# Designing a minibinder against a putative PTS EIIA protein

The target is a putative PTS EIIA protein from Selenomonas.

Target sequence: MKTILVSNNSLATVLKESLADYTLNPTCEAFCFQHPQHLATSSKLAEYFLACEEQNPQEYYLILADAFGSTAYNETVLLLERLGIRNRATVYTGVSLPMLVQLYDEDDSASDLELWKNLQPILRHAA

Starting binder: SAEIEASVDRAVALYRQQASSPLSDEQIRPARRRYKAVFYSLALDQADSLEELERVRDEAYAEVGGDPDNRAFLDKYIERRRALLEAQ

The two are predicted to dock like this:
């Protein structure tokens, strides 16, 4: 499973960098949709998804977005649909550092999908 | 265009980086064609005029439109963007 952080501002990158203080090997990628670079970020996210799909066409994606209706949220959902992979992705909004620290602290050896199911009561499902 | 080729090259580089073994040209060539079609579809969504849309369409058809599946994929985004631009 691939965990992807997306945000309108630098939040996704800051969260990924901050996870290094709480886990030895954070397994997430960060994409920041800051204006005016948000179109370039959409292209970079597409590059990442395409590479992942060629490597594993049965890959699952956990998308953690800053907020419902943000540019980061909207662009990511549209890209998942364009690539035909929306059914292998789960999208949540309201990502925070405490949530991510809890995610990685509880079980680094479990599948990301199984770990995410344990946190669903805390997160708001966006789709 | 140079931007499309750069995006395709970066996606291929990521694919090579994630692969467990060296990739052959036979594995890469179909992937590059799929990648081109996707990046052209994103470029179609960014067209701000019918003139620009037609320019991107013509380039996309020349590069990947020979494959009927790519043609049908691109046509979906061409017609969607045309409708949005005509509604303005």
């Amino acid at each position: 499973m691939k965990t992807i952080l997306v945000s309108n501002n630098s939040l996704a990158t800051v969260l990924k960098e901050s996870l290094a203080d709480y886990t030895l090997n954070p397994t997430c990628e960060a994409f920041c949709f800051q204006h005016p670079q948000h179109l370039a970020t959409s292209s970079k996210l597409a590059e990442y998804f395409l590479a992942c799909e060629e490597q594993n066409p049965q890959e699952y994606y956990l998308i953690l977005a800053d907020a419902f209706g943000s540019t980061a949220y909207n662009e990511t959902v549209l890209l998942l649909e364009r690539l035909g992979i929306r059914n292998r992705a789960t999208v949540y909004t309201g990502v925070s550092l405490p949530m991510l620290v809890q995610l990685y602290d509880e079980d680094d050896s479990a599948s990301d999908l199984e770990l995410w199911k344990n946190l669903q009561p805390i997160l708001r499902h966006a789709a | 265009s140079a931007e499309i080729e750069a995006s395709v090259d970066r996606a291929v580089a990521l694919y090579r980086q994630q692969a467990s073994s060296p990739l052959s040209d036979e594995q890469i060539r179909p992937a590059r064609r799929r990648y081109k079609a996707v990046f052209y579809s994103l470029a179609l969504d960014q067209a701000d005029s019918l003139e620009e849309l037609e320019r991107v369409r013509d380039e996309a058809y020349a590069e990947v439109g020979g494959d009927p599946d790519n043609r049908a994929f691109l046509d979906k985004y061409i017609e969607r963007r045309r409708a949005l631009l005509e509604a303005q």

Every structure and binding outcome here is a computed prediction, untested by experiment.

## L42->M

Q: The binder's L42, in helix 2, rests against target R82. Is L42->M a help, a hindrance, or neither for predicted binding?

A: A large help, and this mutant becomes the running best. M42 keeps the contact with target R82 and adds S42 and A46. The longer, flexible side chain probably fits this patch better than branched leucine, outweighing losses elsewhere, such as the hydrogen bond from binder S7 to target S43.

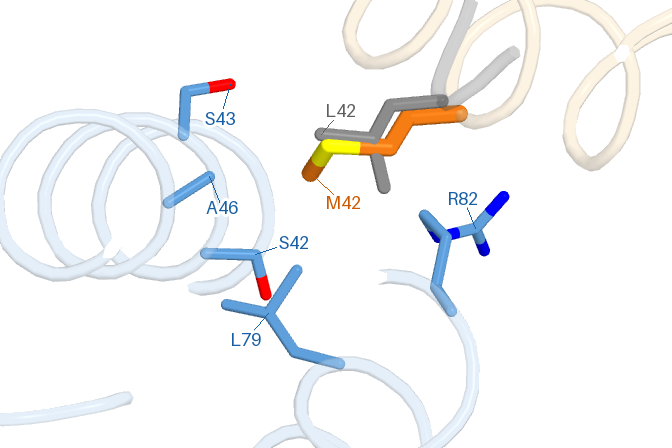
L42->M, with the old side chain in gray, the new one in orange, and target S42, S43, A46, L79 and R82 in blue. The close-ups each come from a single predicted structure, whose polar contacts are dashed; only those that persist from model to model count as bonds in the text.

## Y15->F

Q: Binder Y15, in helix 1, lies against target E54. Compared with the running best, does Y15->F improve predicted binding?

A: No, it declines, so Y15 stays. F15 still meets target E54 and also touches A51, so the contacts do not explain the drop. The tyrosine hydroxyl may suit the polar surroundings better.

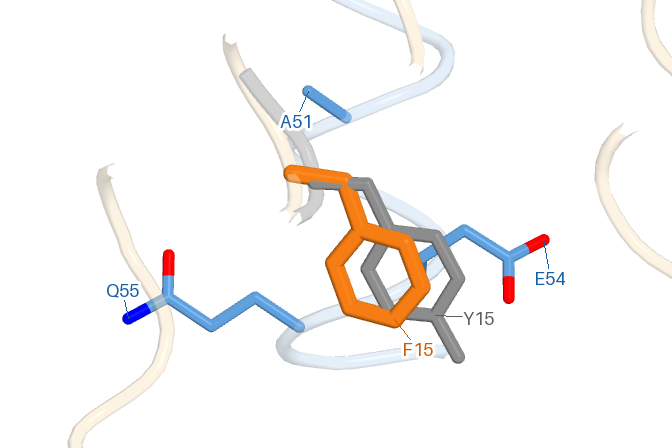
Y15->F beside target A51, E54 and Q55.

## Q18->E

Q: Binder Q18, at the end of helix 1, contacts target Q55. Can Q18->E be regarded as beneficial for engaging the target?

A: No, it is predicted to be highly detrimental. The binder shifts, E18 meets target L39, and binder R34 loses its salt bridge to target E54. A negative charge may be unwelcome near a target helix already carrying E47 and E54.

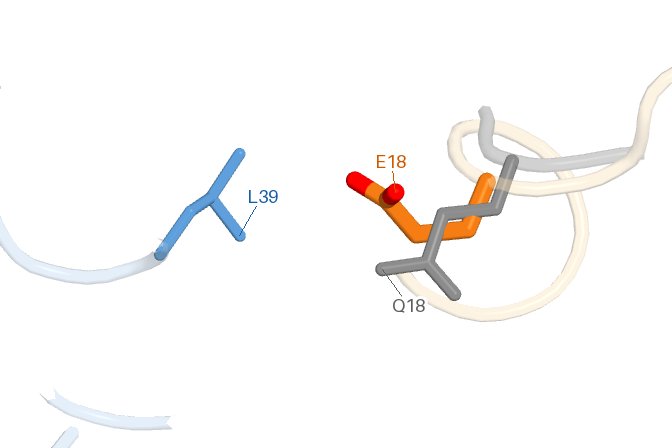
Q18->E near target L39, with the earlier binder overlaid on the mutant's pose.

## R10->I, Y15->F, F39->N and Y77->F

Q: Binder R10, in helix 1, forms a salt bridge with target E47, and Y15 touches target E54. In helix 2, F39 covers target S43, A46, E47 and L50, while Y77 in helix 4 meets target R82. What is the verdict on R10->I, Y15->F, F39->N and Y77->F together?

A: A large predicted hindrance, with no reliable placement of the binder. Losing both a salt bridge and a central aromatic ring is a plausible cause, though the blame cannot be divided.

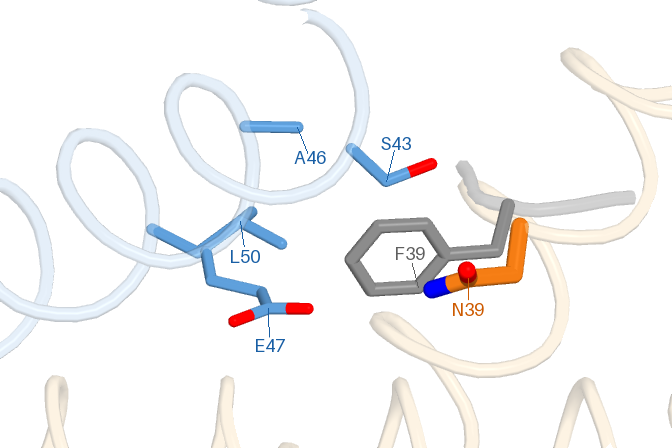
F39->N overlaid on the earlier pose, with target S43, A46, E47 and L50.

## Y77->G

Q: The ring of binder Y77 leans on target R82. Does Y77->G improve on the running best?

A: No, predicted binding falls sharply. G77 makes no lasting target contact, and binder S41 loses its backbone hydrogen bond with target R82. The ring probably helps position that arginine, and glycine may also loosen helix 4.

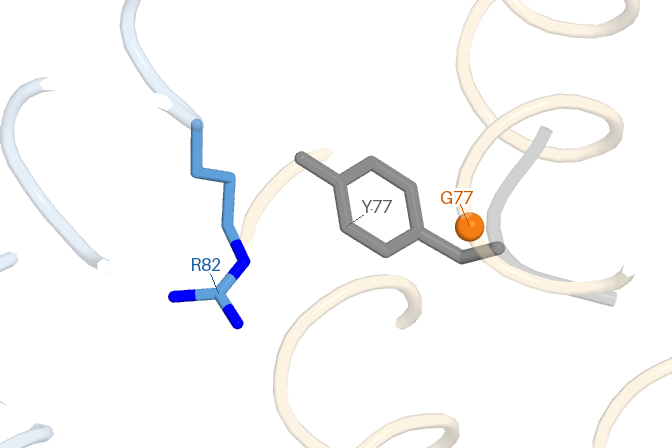
Y77->G beside target R82.

## A31->K, Y35->E, M42->F and F73->V

Q: Along binder helix 2, A31 touches target E54, Y35 touches target L50, and M42 meets target S42, A46 and R82. Binder F73, in helix 4, grazes that same arginine. Is combining A31->K, Y35->E, M42->F and F73->V beneficial?

A: No, it is strongly detrimental in the prediction, which finds no dependable binding mode. A charge beside the target's hydrophobic L50, or a rigid ring in place of methionine, could be responsible.

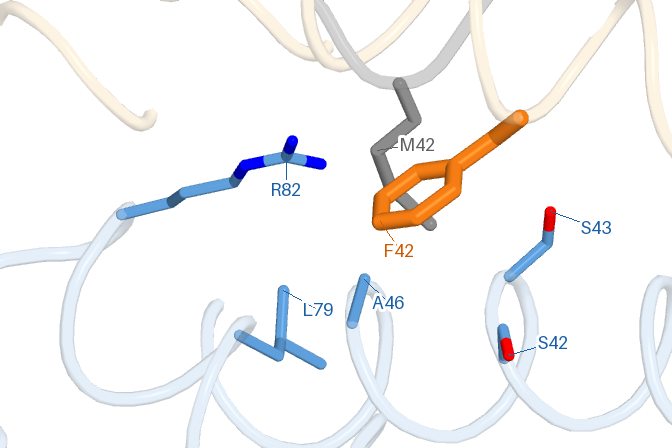
M42->F among target S42, S43, A46, L79 and R82.

## L14->Q and D45->S

Q: Binder L14, in helix 1, sits against target E47, and D45, in helix 2, forms a salt bridge with target R82. Do L14->Q and D45->S help, hinder, or do neither?

A: They greatly hinder predicted binding, leaving the binder's position uncertain. The pair removes a hydrophobic side chain from one helix and a complementary charge from the other, and either loss might matter.

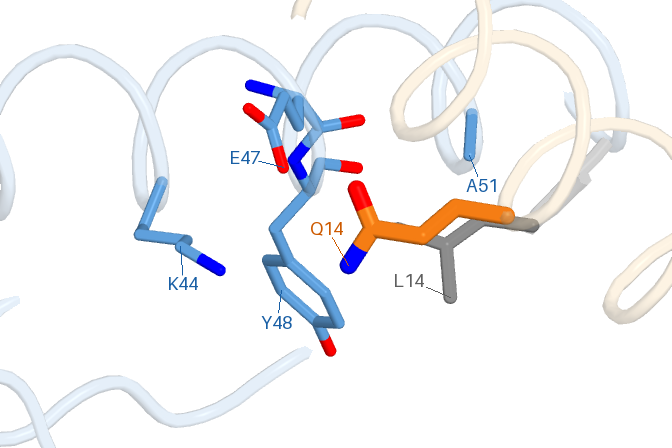
L14->Q overlaid on the earlier pose, with target K44, E47, Y48 and A51.

## L14->A

Q: Binder L14 contacts target E47 in the running best. Does L14->A alone give better binding?

A: No, predicted binding is far worse. A14 loses target E47 and only brushes A51. Alanine favors helices, so the likely problem is reach: leucine can cover the nonpolar stem of a glutamate, whereas a methyl group falls short.

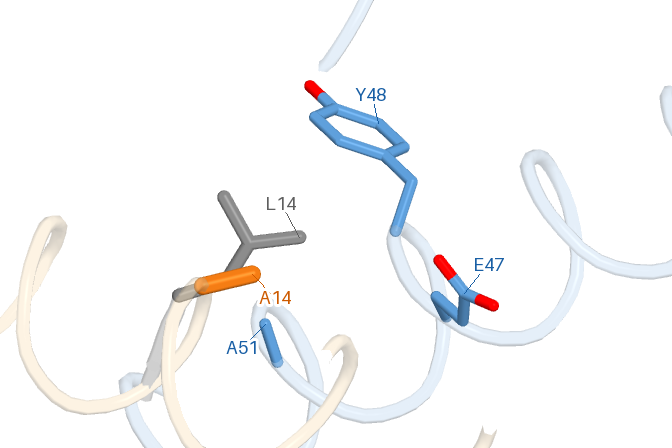
L14->A near target E47, Y48 and A51.

## R10->L and F39->A

Q: Binder R10 pairs with target E47 but also lies near the target's positive K44. Binder F39 spans target S43, A46, E47 and L50. Are R10->L and F39->A beneficial together?

A: No, they are predicted to be detrimental. The binder docks differently, with L10 grazing target F68 and A39 lacking a steady partner. This suggests that one or both of the original side chains help set its orientation.

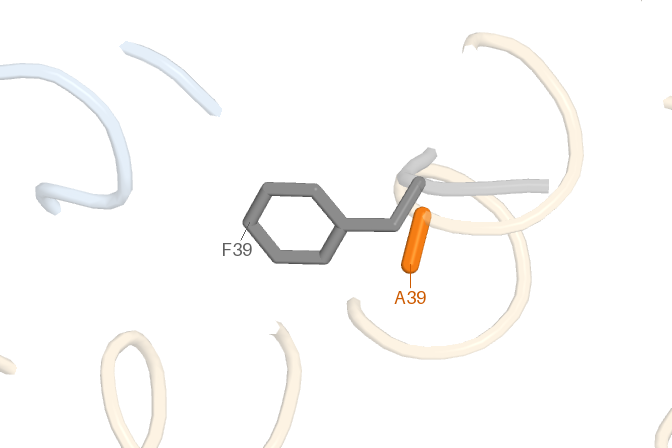
F39->A, with the earlier binder overlaid on the mutant's pose.

## Y77->M

Q: Binder Y77 lies against target R82. Is Y77->M a help, a hindrance, or neither?

A: A major predicted hindrance, and no trustworthy pose emerges. Since glycine and methionine both fare badly, the position may need tyrosine's flat ring, which can support an arginine's charged end.

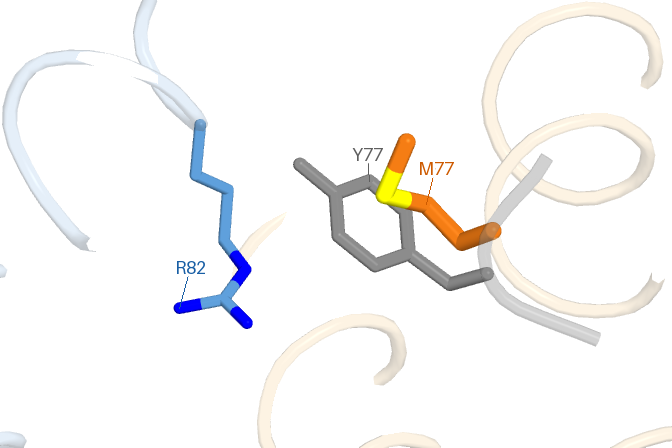
Y77->M beside target R82.

## F73->D

Q: Binder F73 makes only glancing contact with target R82. Does F73->D improve binding over the running best?

A: No, predicted binding declines steeply, and the binder cannot be placed with confidence. Although aspartate could in principle pair with arginine, this position may need a hydrophobic side chain to support the binder's own fold.

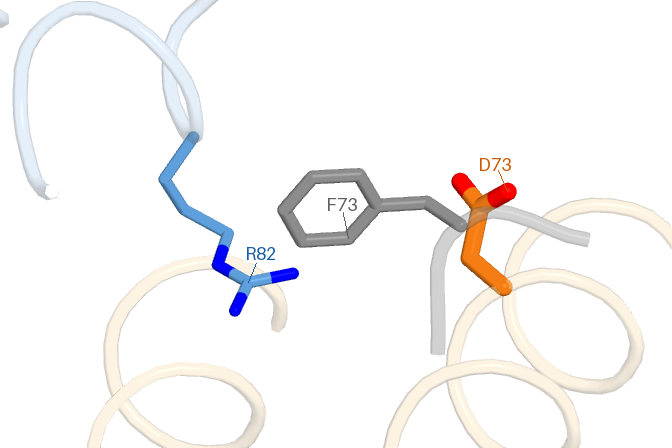
F73->D beside target R82.

## Q18->E and D45->E

Q: Binder Q18 touches target Q55, and binder D45 pairs with target R82. Can Q18->E with D45->E be considered beneficial?

A: No, the pair is very detrimental to modelled binding and gives no clear pose. Q18->E is already damaging alone, so this says little about D45->E, except that it provides no rescue.

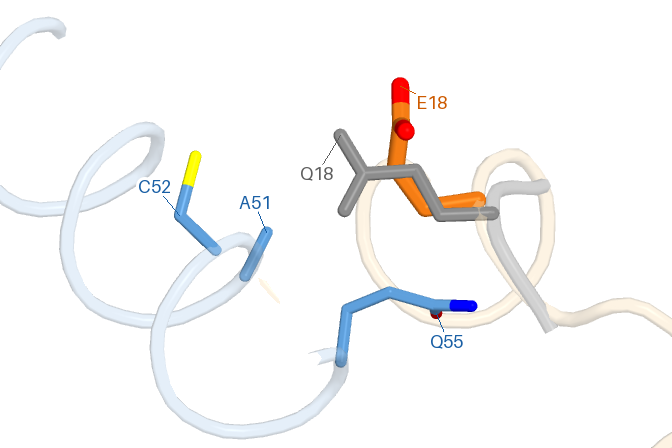
Q18->E with target A51, C52 and Q55.

## Q18->F and V56->I

Q: Binder Q18 rests on target Q55, while V56, in binder helix 3, has no stable target contact. What is the verdict on Q18->F with V56->I?

A: A help to predicted binding, and both join M42 in the running best. F18 nestles against target Y48, A51, C52 and Q55, with a backbone hydrogen bond to Q55, while I56 stays off the interface. The ring's broader packing is the likelier explanation, but neither substitution is tested alone.

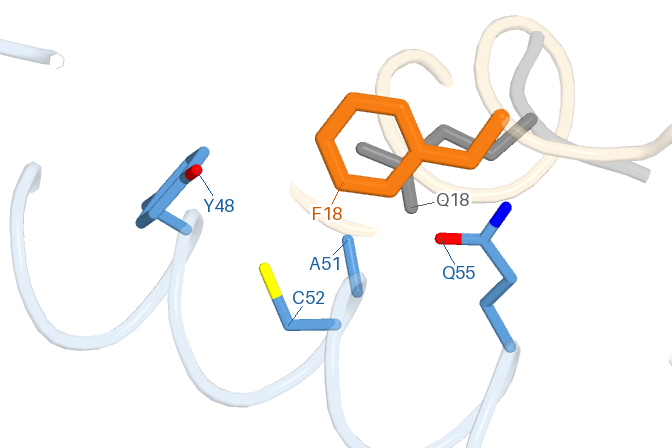
Q18->F with target Y48, A51, C52 and Q55.

## R10->W, F18->T, Q46->K and Y77->E

Q: Binder R10 pairs with target E47, and F18 covers the patch around target A51. Binder Q46, in helix 2, touches target L39, and Y77 meets target R82. Do R10->W, F18->T, Q46->K and Y77->E improve on the running best?

A: No, predicted binding is much poorer, without a reliable docking arrangement. Giving up two contacting rings and a salt bridge at once probably costs too much.

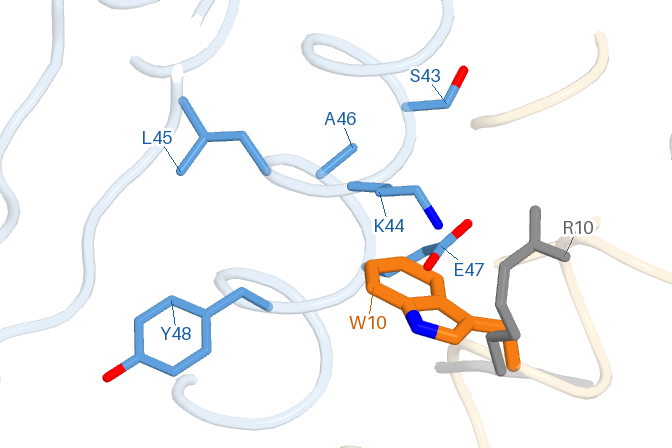
R10->W overlaid on the earlier pose, with target residues S43 through Y48.

## R10->K, F18->H, R34->I and R80->A

Q: Binder R10 and, in helix 2, R34 form salt bridges with target E47 and E54 respectively. Binder F18 covers the target's A51 patch, and R80, in helix 4, sits near the like charge of target R82. Is the set R10->K, F18->H, R34->I and R80->A beneficial?

A: No, it is predicted to be severely detrimental, and the pose is unresolved. Any relief from repulsion seems to be outweighed, perhaps by losing the charge opposite target E54 or by the more polar ring at binder position 18.

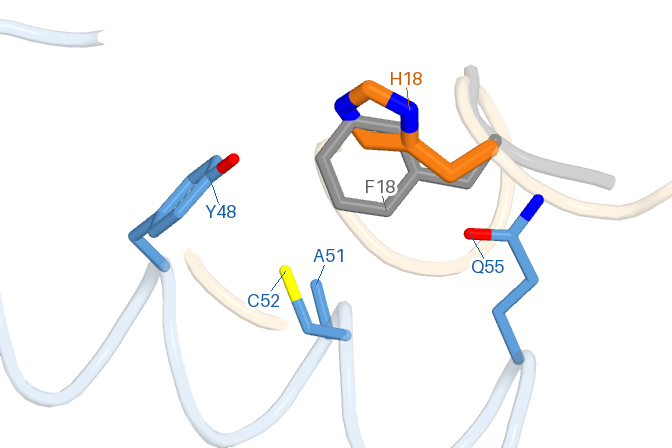
F18->H overlaid on the earlier pose, with target Y48, A51, C52 and Q55.

## P30->G, Y35->F, F73->L and R81->Q

Q: Binder Y35 lies on target L50 and forms hydrogen bonds with its backbone and with target E54. Binder F73 now rests on target R82, while P30 in helix 2 and R81 in helix 4 make no steady target contact. Do P30->G, Y35->F, F73->L and R81->Q help, hinder, or do neither?

A: They help predicted binding, and all are kept. F35 gives up the hydrogen bonds but sits against target L50 and E54, L73 just brushes target R82, and binder S7 regains its hydrogen bond to target S43. A small adjustment in helix packing may explain the gain, though no single substitution can be credited.

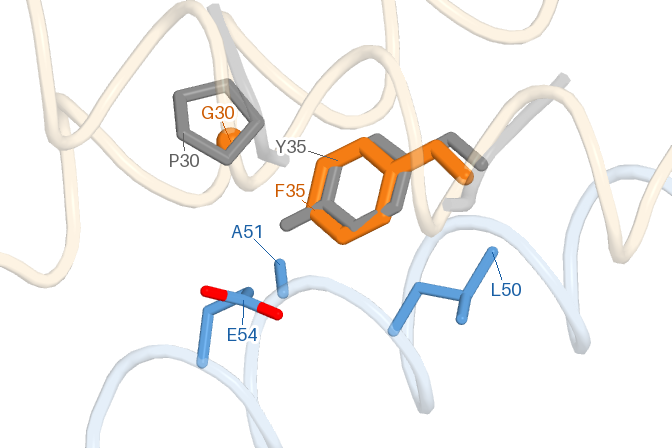
Y35->F and P30->G, with target L50, A51 and E54.

## The resulting design

The best design overall carries Q18->F, P30->G, Y35->F, L42->M, V56->I, F73->L and R81->Q, and is predicted to bind far better than the starting binder.

Final binder: SAEIEASVDRAVALYRQFASSPLSDEQIRGARRRFKAVFYSMALDQADSLEELERIRDEAYAEVGGDPDNRALLDKYIERQRALLEAQ

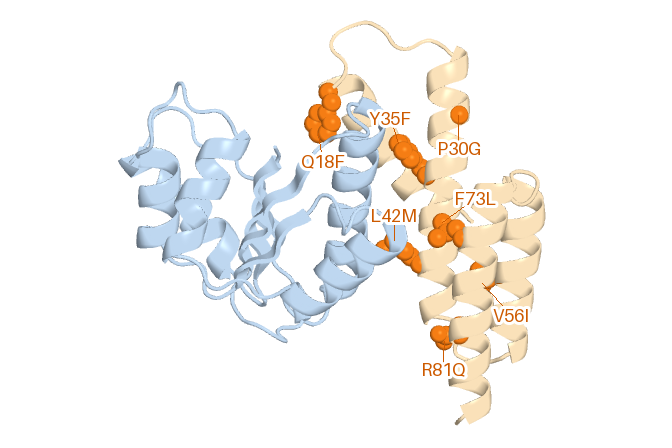
The whole final complex, with the target in pale blue, the binder in pale orange, and side chains that differ from the start as orange spheres.

## What this target wants

The predictions favor large hydrophobic side chains along the target helix that includes S42 through Q55. Methionine at binder position 42 is the clearest gain, and leucine at 14 and tyrosine at 15 each beat a replacement tested alone. Phenylalanines at binder positions 18, 35 and 39 complete this surface, though their evidence comes from combined substitutions.

The favored designs also match the target's charges, with binder R10 facing target E47, binder R34 facing target E54, and binder D45 facing target R82. That arginine is further held by the binder's S41, M42 and Y77, and the predictions strongly prefer tyrosine at 77 to glycine or methionine.

On the binder, they argue against an acidic residue at 18 or 73, shortening L14 to alanine, and stripping away several rings or salt bridges together.